# Reshaping a nanobody against a RelE/ParE family toxin

The target, a type II toxin-antitoxin system RelE/ParE family toxin: MEFYSVLLKPSVEKDFRGLPKAILSRVFSAIENLGEEPFPSKAAKLEGMDRTFRIRIGDYRIIYEVEKTKKVITILYVRHRREVYRRF

The starting binder, a 113-residue nanobody (VHH): QVQLVESGGGLVQPGRSLRLSCAASGYSSRFLRAAWYRQAPGKQRELVASINVLGDANYADSVKGRFTISRDNGKNTVYLQMNSLKPEDTAVYYCNVGFRRYWGQGTQVTVSS

Backbone model:
Amino acid sequence: MEFYSVLLKPSVEKDFRGLPKAILSRVFSAIENLGEEPFPSKAAKLEGMDRTFRIRIGDYRIIYEVEKTKKVITILYVRHRREVYRRF
Amino acid sequence: QVQLVESGGGLVQPGRSLRLSCAASGYSSRFLRAAWYRQAPGKQRELVASINVLGDANYADSVKGRFTISRDNGKNTVYLQMNSLKPEDTAVYYCNVGFRRYWGQGTQVTVSS
């Protein structure tokens, strides 16, 4: 089984601190699972963005990037659904 | 690529203290969870302590109350303060980030009377 490295952008710590506790627990679990399953069935690719995906956790979205060659996942931000797609 | 360097191991008498450090180099990124594991000769590697990016820590029962894990996200450094050391704490201690992906080379801790 090949494991992916899961990294966080520094700004994601601020995103975590703004989450309700129940959502935070679910977000942590989902991020941990990405290391073993970088493309879970509930993940969707973001339109207009290369190698960028989202996972729904309640009203929040985990936005992440997958680099298959280096087997790295980078968590870009965790934001409320209203804040992720405002311009589209 | 993340590189991890552990330091702070050594030979000490029972009851003494050591502080281990693990510095991640080459990255401004942070890890959701960092951990210390240890492996004694002939035994399986076991979790000693872990800490998430928000500072919440967990400990193996065998070290609870004696060891303290901490992290400095600004320096990408993780520490393990080990107090009241016992001979059974003798092992190679490994720093781990990235869910078993990135490991340090290990630092030897020997507790001997």

The site combines a target strand running from Ser5 to Leu8 with a helical surface bearing Glu13, Phe16, Leu24, Phe28, Ile31 and Glu32. The binder's CDR1 lies along the strand, CDR2 meets the nonpolar helical residues, and CDR3 reaches toward target Phe3, Ser5 and Lys70. Numbering is sequential along each chain and follows no antibody scheme.

All structures and outcomes here come from computation, with nothing measured. Each step makes replacements in the incumbent, the best binder so far, and is compared with it.

## Step 1: Positions 29, 33 and 52

Aspartate in place of Ser29, proline in place of Arg33 and leucine in place of Asn52 are together predicted to be damaging. In the incumbent, Ser29 touches target Leu7, Arg33 grazes target Glu32, and Asn52 rests on target Phe28. The variant has no reliable placement on the target, and no single replacement can be blamed. The starting design stays.

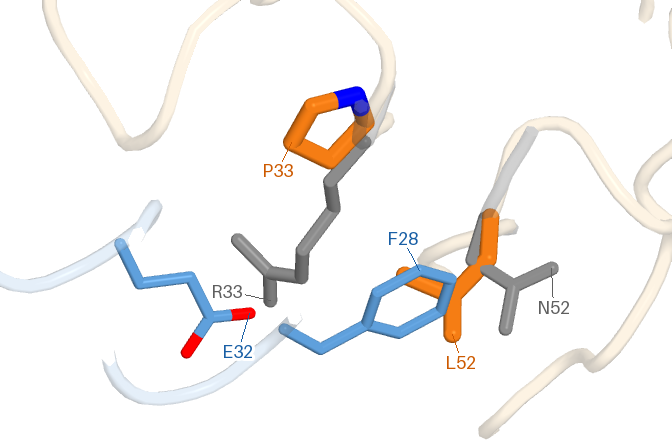
Leucine in place of Asn52 and proline in place of Arg33, overlaid on the earlier pose near target Phe28 and Glu32, with old side chains gray, new ones orange and target residues blue. Dashes in these pictures mark polar contacts in a single prediction; the text follows the consensus of the predictions, so the two can differ.

## Step 2: Positions 28 and 32

Threonine in place of Ser28 with alanine in place of Leu32 is predicted to be damaging. Ser28 only brushes target Pro10, whereas Leu32 sits among target Leu8, Phe16, Phe28, Ile31 and Glu32. The variant cannot be placed with confidence. Lost nonpolar bulk at 32 is the likelier cause, though it is not isolated here.

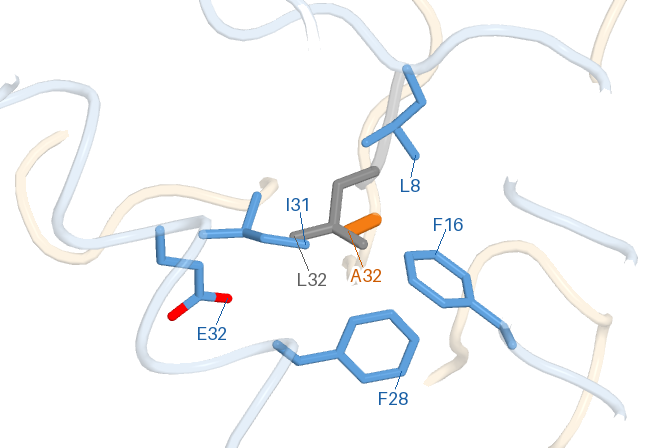
Alanine in place of Leu32, with target Leu8, Phe16, Phe28, Ile31 and Glu32.

## Step 3: Position 32

Proline in place of Leu32 is predicted to be advantageous. The ring keeps target Leu8, Phe28 and Ile31, gives up Phe16 and Glu32, and adds Val6. Binder Phe99 gains target Ile31, while Arg101 loses its hydrogen bond to the backbone of target Lys70. Proline may help by stiffening CDR1 while still offering a nonpolar surface. This variant becomes the incumbent.

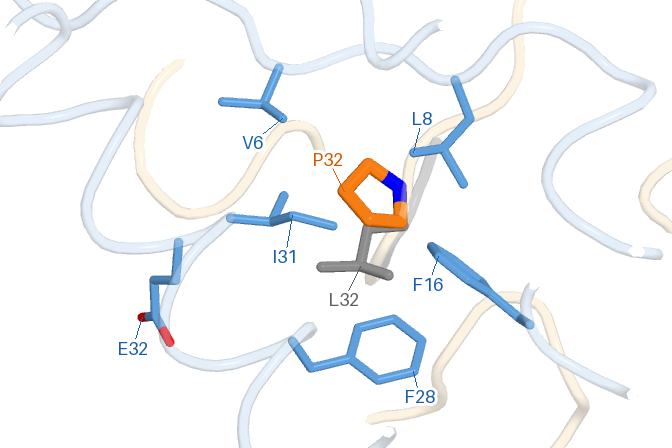
Proline in place of Leu32, with target Val6, Leu8, Phe16, Phe28, Ile31 and Glu32.

## Step 4: Positions 31, 32 and 99

Proline in place of Phe31, serine in place of Pro32 and tyrosine in place of Phe99 are predicted to be severely damaging as a set. The old residues cover target Leu7 and the patch around Val6 and Ile31. The variant, which yields no trustworthy pose, removes an aromatic ring and brings hydroxyls toward that nonpolar patch. Either could contribute.

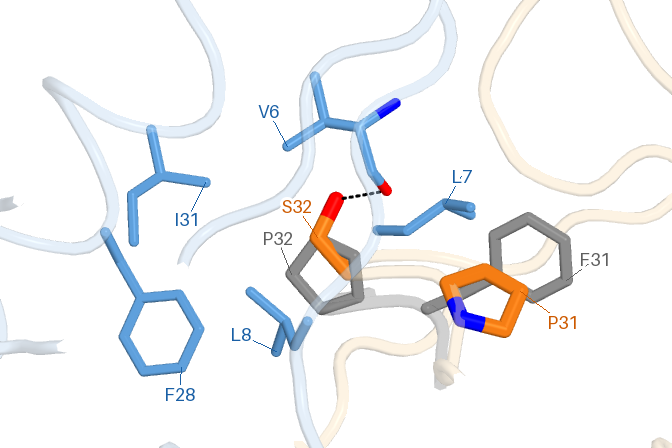
Serine in place of Pro32 and proline in place of Phe31, with target Val6, Leu7, Leu8, Phe28 and Ile31.

## Step 5: Position 32

Glycine in place of Pro32 is predicted to be highly damaging. Nothing remains of the ring that met target Val6, Leu8, Phe28 and Ile31, and the binder's placement becomes uncertain. Glycine probably both empties the patch and loosens the loop. Pro32 stays.

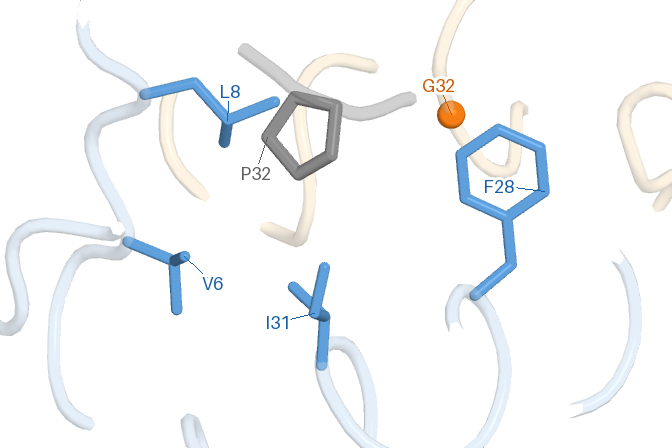
Glycine in place of Pro32, with target Val6, Leu8, Phe28 and Ile31.

## Step 6: Position 53

With phenylalanine in place of Val53, the change is predicted to be severely damaging. This CDR2 valine nestles against target Leu8, Phe16 and Phe28, and the variant has no dependable pose. A ring suits those neighbours chemically but may be too large for the space between them.

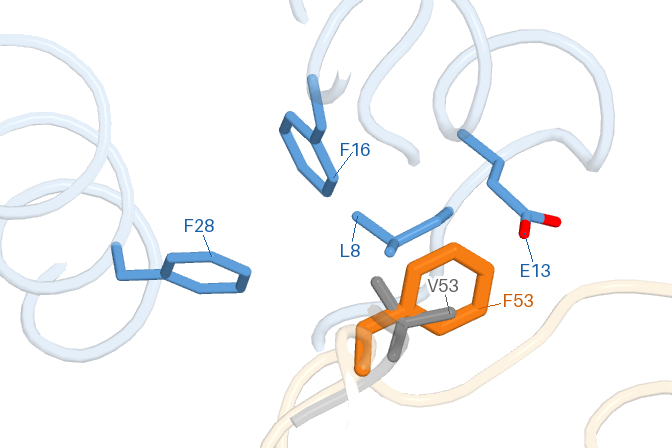
Phenylalanine in place of Val53, with target Leu8, Glu13, Phe16 and Phe28.

## Step 7: Position 100

Tyrosine in place of Arg100 is predicted to be tolerated, leaving the design about level. The CDR3 arginine only skims target Phe3 and Glu36. Tyrosine lies against both, along with Glu32 and Gly35, and hydrogen-bonds to the Glu32 backbone. Other contacts form nearby, but binder Tyr102 loses its hydrogen bond to target Ser5. The added contact brings no net gain, so Arg100 stays.

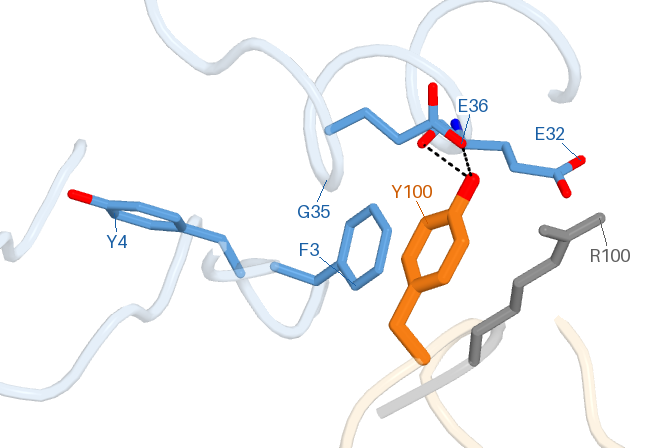
Tyrosine in place of Arg100, with target Phe3, Tyr4, Glu32, Gly35 and Glu36.

## Step 8: Positions 30, 99 and 101

Glutamate in place of Arg30, leucine in place of Phe99 and serine in place of Arg101 are jointly predicted to be damaging. In the incumbent, Arg30 forms a salt bridge with target Glu13, Phe99 covers target Val6, Ile31 and Glu32, and Arg101 hydrogen-bonds to the target backbone at Phe3 and Lys71. No convincing complex emerges. Repulsion from Glu13 and the short reach of serine are both plausible causes.

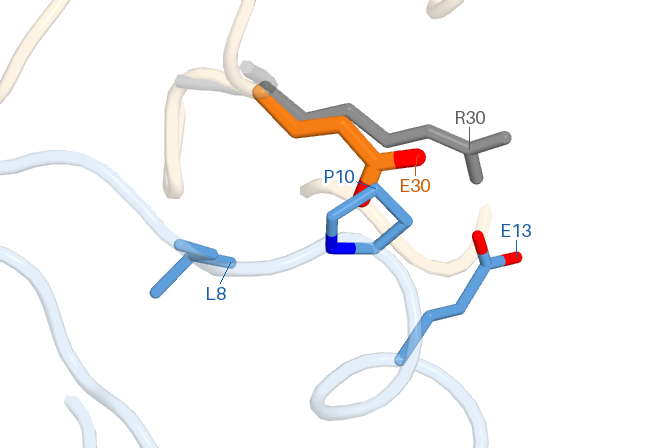
Glutamate in place of Arg30, with target Leu8, Pro10 and Glu13.

## Step 9: Positions 30 and 31

The pairing of threonine in place of Arg30 and leucine in place of Phe31 is predicted to be strongly damaging. Arg30 pairs its backbone with target Leu8 and its charge with Glu13, while Phe31 leans on target Leu7. The variant lacks a reliable pose. Two smaller side chains may support this stretch of CDR1 poorly, but their effects cannot be separated.

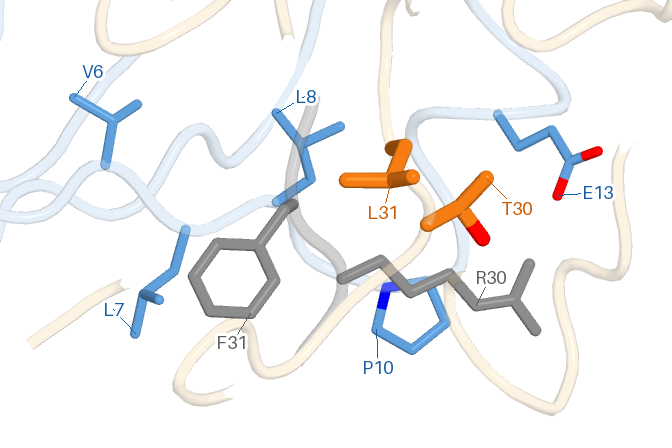
Threonine in place of Arg30 and leucine in place of Phe31, with target Val6, Leu7, Leu8, Pro10 and Glu13.

## Step 10: Positions 29 and 99

Aspartate in place of Ser29 with threonine in place of Phe99 is predicted to be advantageous. Serine touches only target Leu7, but aspartate also reaches Leu8 and Lys9, whose positive charge complements it. Thr99 merely skims target residues 3 to 6, giving up phenylalanine's nonpolar contacts, and binder Arg101 loses its hydrogen bond to target Phe3. The aspartate offers the easier explanation, although neither replacement is tested alone. Both enter the incumbent.

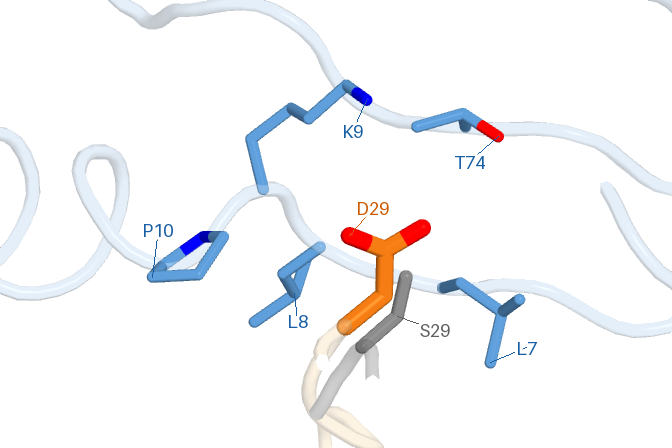
Aspartate in place of Ser29, with target Leu7, Leu8, Lys9, Pro10 and Thr74.

## Step 11: Positions 31, 32 and 34

Tryptophan in place of Phe31, leucine in place of Pro32 and methionine in place of Ala34 are predicted to be strongly advantageous together. Trp31 keeps the contact with target Leu7. Leu32 extends the nonpolar fit to target Phe28 and Glu32 and forms a backbone hydrogen bond with Val6, plausibly because leucine has the amide hydrogen that proline lacks. Residue 34 has no lasting target contact before or after.

Elsewhere, binder Arg33 gains a salt bridge with target Glu32, Leu54 meets target Phe28, and the Gly98 backbone hydrogen-bonds to target Ser5. Contacts with target Phe16, Arg17 and Glu36 are lost from binder Val53, Leu54 and Arg100, respectively. Since proline beat leucine in step 3, the preference at 32 may depend on its surroundings. All three replacements are kept and share the credit.

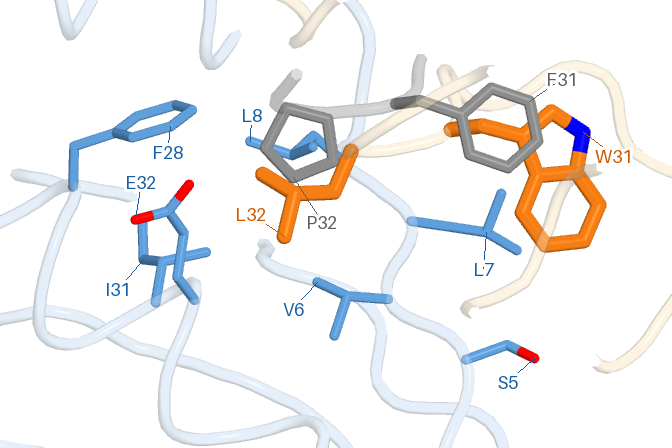
Leucine in place of Pro32 and tryptophan in place of Phe31, with target Ser5 to Leu8, Phe28, Ile31 and Glu32.

## Step 12: Position 101

Lysine in place of Arg101 is predicted to be severely damaging. It retains the charge and the hydrogen bonds to the backbone of target Lys70 and Lys71, but no longer rests against Lys71. Binder Gly98 also loses its bond to target Ser5. These modest differences do not readily explain so large a drop. Arg101 stays.

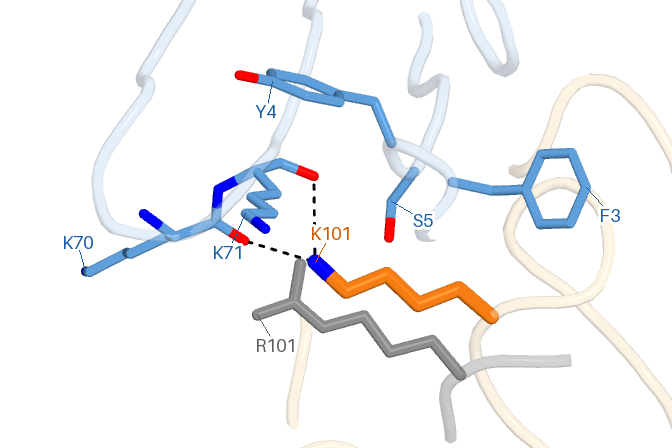
Lysine in place of Arg101, with target Phe3, Tyr4, Ser5, Lys70 and Lys71.

## Step 13: Position 30

Tyrosine in place of Arg30 is predicted to be tolerated, with no clear change. The backbone bond to target Leu8 and the contact with Pro10 survive, and the ring lies against Glu13 where arginine made a salt bridge. That charge pair therefore looks dispensable. The incumbent keeps Arg30.

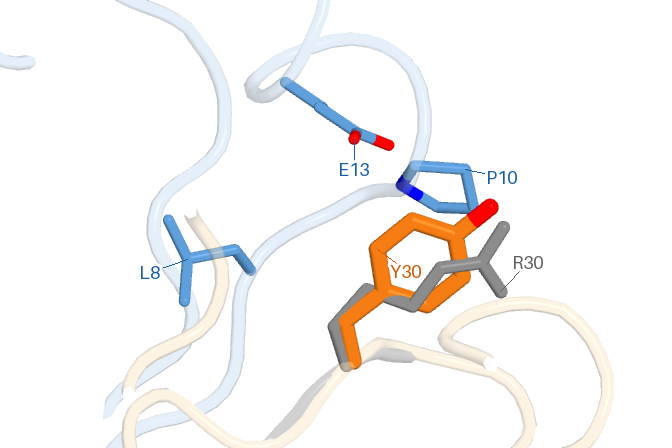
Tyrosine in place of Arg30, with target Leu8, Pro10 and Glu13.

## Step 14: Positions 29 and 52

Valine in place of Asp29 with glutamine in place of Asn52 is predicted to be highly damaging. In this incumbent, Asp29 lies along target Leu7 to Lys9 and forms a salt bridge with the lysine, while Asn52 touches target Phe28. The variant cannot be positioned reliably. Losing the charge may matter, as may lengthening residue 52.

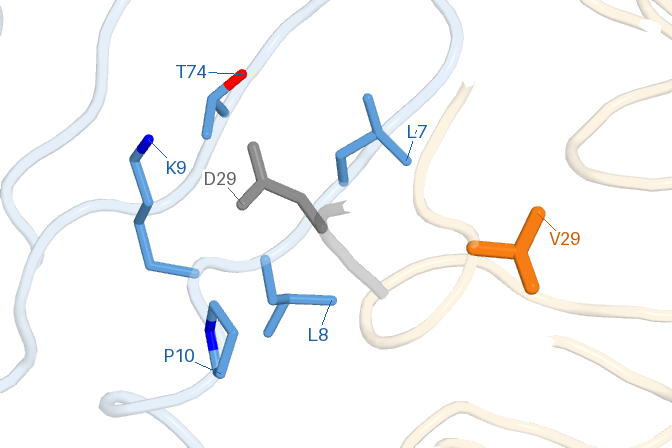
Valine in place of Asp29, overlaid on the earlier pose, with target Leu7, Leu8, Lys9, Pro10 and Thr74.

## Step 15: Positions 30, 58 and 101

Tyrosine in place of Arg30, aspartate in place of Asn58 and lysine in place of Arg101 are predicted to be tolerated, roughly matching the incumbent. Tyr30 keeps target Leu8 and Pro10 without the salt bridge, and residue 58 makes no steady target contact. Binder Val53 gains target Phe16, while Asp29 loses target Leu7. Lys101 shows the same losses as in step 12, so those alone cannot account for that drop, and the contacts leave the difference unexplained. None of these replacements is kept.

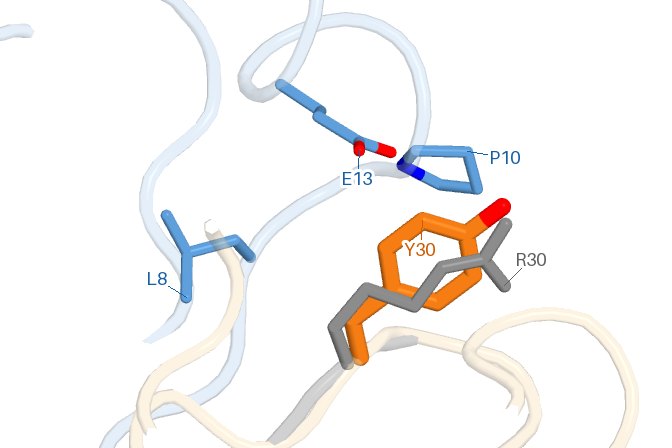
Tyrosine in place of Arg30, with target Leu8, Pro10 and Glu13.

## Step 16: Positions 27, 52 and 54

Aspartate in place of Tyr27, proline in place of Asn52 and isoleucine in place of Leu54 are predicted to be damaging in combination. Residue 27 loses target Leu7. Pro52 still touches target Phe28, but Ile54 trades Leu24 and Phe28 for Arg17 while keeping Phe16, and binder Val53 also leaves Phe28. Thinner cover of both nonpolar surfaces is a likely explanation.

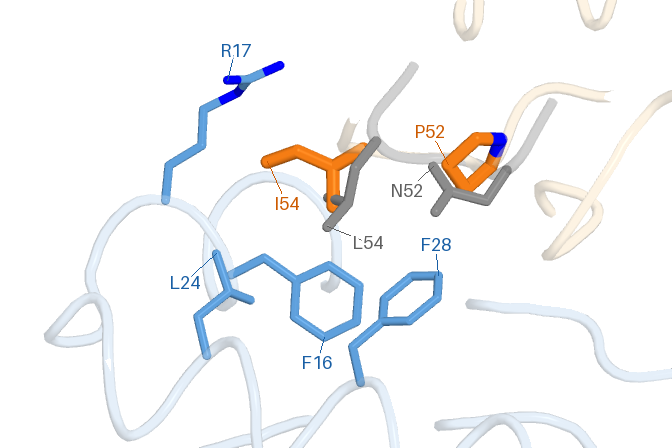
Isoleucine in place of Leu54 and proline in place of Asn52, with target Phe16, Arg17, Leu24 and Phe28.

## Step 17: Positions 27 and 31

Methionine in place of Tyr27 with leucine in place of Trp31 is predicted to be severely damaging. Both new residues still touch target Leu7. Binder Gly98 loses its bond to target Ser5, while Val53 and Tyr102 gain contacts. Broad aromatic faces may cover Leu7 or shape CDR1 better than aliphatic chains, though the contacts alone do not explain the size of the loss.

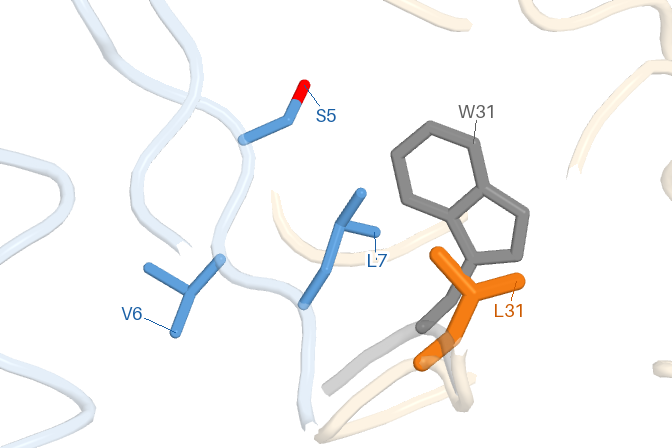
Leucine in place of Trp31, with target Ser5, Val6 and Leu7.

## Step 18: Position 53

Leucine in place of Val53 is predicted to be damaging. Both side chains meet target Leu8 and Phe28, so the contacts offer no explanation. Taken with phenylalanine in step 6, the result suggests a snug space that suits compact valine. Val53 stays.

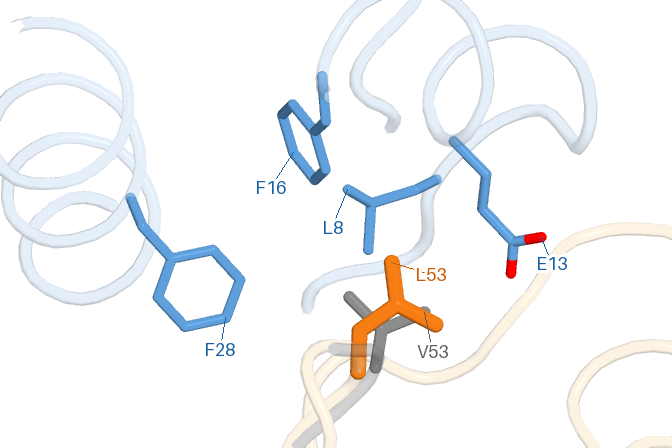
Leucine in place of Val53, with target Leu8, Glu13, Phe16 and Phe28.

## Step 19: Positions 32, 54 and 98

Histidine in place of Leu32, phenylalanine in place of Leu54 and tyrosine in place of Gly98 are together predicted to be strongly damaging. The leucines cover the target's nonpolar patch, and the Gly98 backbone bonds to target Ser5. The variant finds no credible pose. A polar ring at 32 or crowding at 54 or 98 could each be responsible.

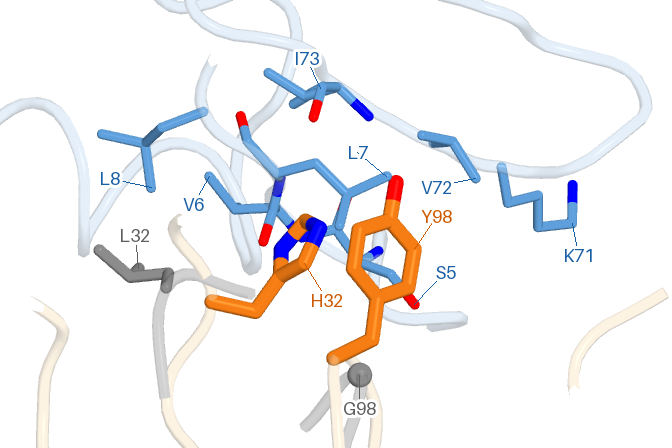
Histidine in place of Leu32 and tyrosine in place of Gly98, overlaid on the earlier pose, with target Ser5 to Leu8, Lys71, Val72 and Ile73.

## The resulting design

The best design overall is the incumbent from step 11: QVQLVESGGGLVQPGRSLRLSCAASGYSDRWLRMAWYRQAPGKQRELVASINVLGDANYADSVKGRFTISRDNGKNTVYLQMNSLKPEDTAVYYCNVGTRRYWGQGTQVTVSS

It differs from the start by Asp29, Trp31, Met34 and Thr99, with position 32 back at leucine. It is predicted to be far better than the starting design, and its interface is modelled with confidence.

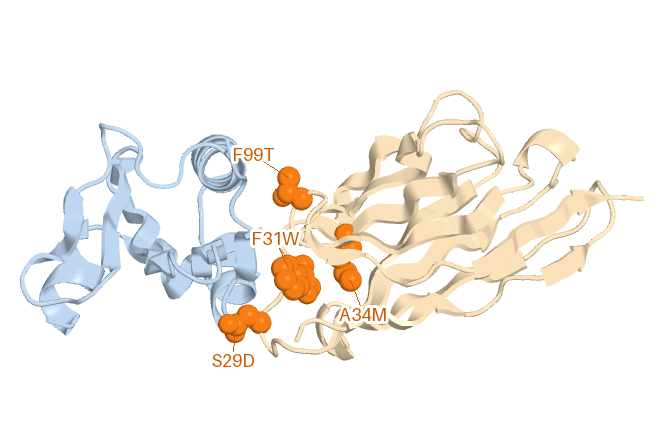
The whole final complex, with the target pale blue, the binder pale orange and side chains that differ from the start as orange spheres.

## What this target wants from a binder

The predictions favor a CDR1 that pairs with the target strand, through backbone hydrogen bonds from binder 30 to Leu8 and from binder 32 to Val6. Position 32 needs a medium-sized nonpolar side chain, leucine or proline depending on context, against target Val6, Leu8, Phe28 and Ile31. Compact Val53, together with Leu54 and Asn52, completes the cover around Phe28. Aromatics at 27 and 31 appear to suit target Leu7, although neither is tested alone.

Around this core, the best model pairs binder Asp29 with target Lys9, Arg30 with Glu13 and Arg33 with Glu32, though tyrosine serves about equally at 30. In CDR3, Gly98 bonds to target Ser5, and arginine is the safer choice at 101 for reaching the backbone of target Lys70 and Lys71.

The predictions argue against glycine at 32 and larger side chains at 53. Less certainly, since these come only in combinations, they disfavor alanine or polar residues at 32, nonaromatic residues at 27 and 31, and an acid at 30 facing Glu13. Extra contact at position 100 brings no predicted benefit.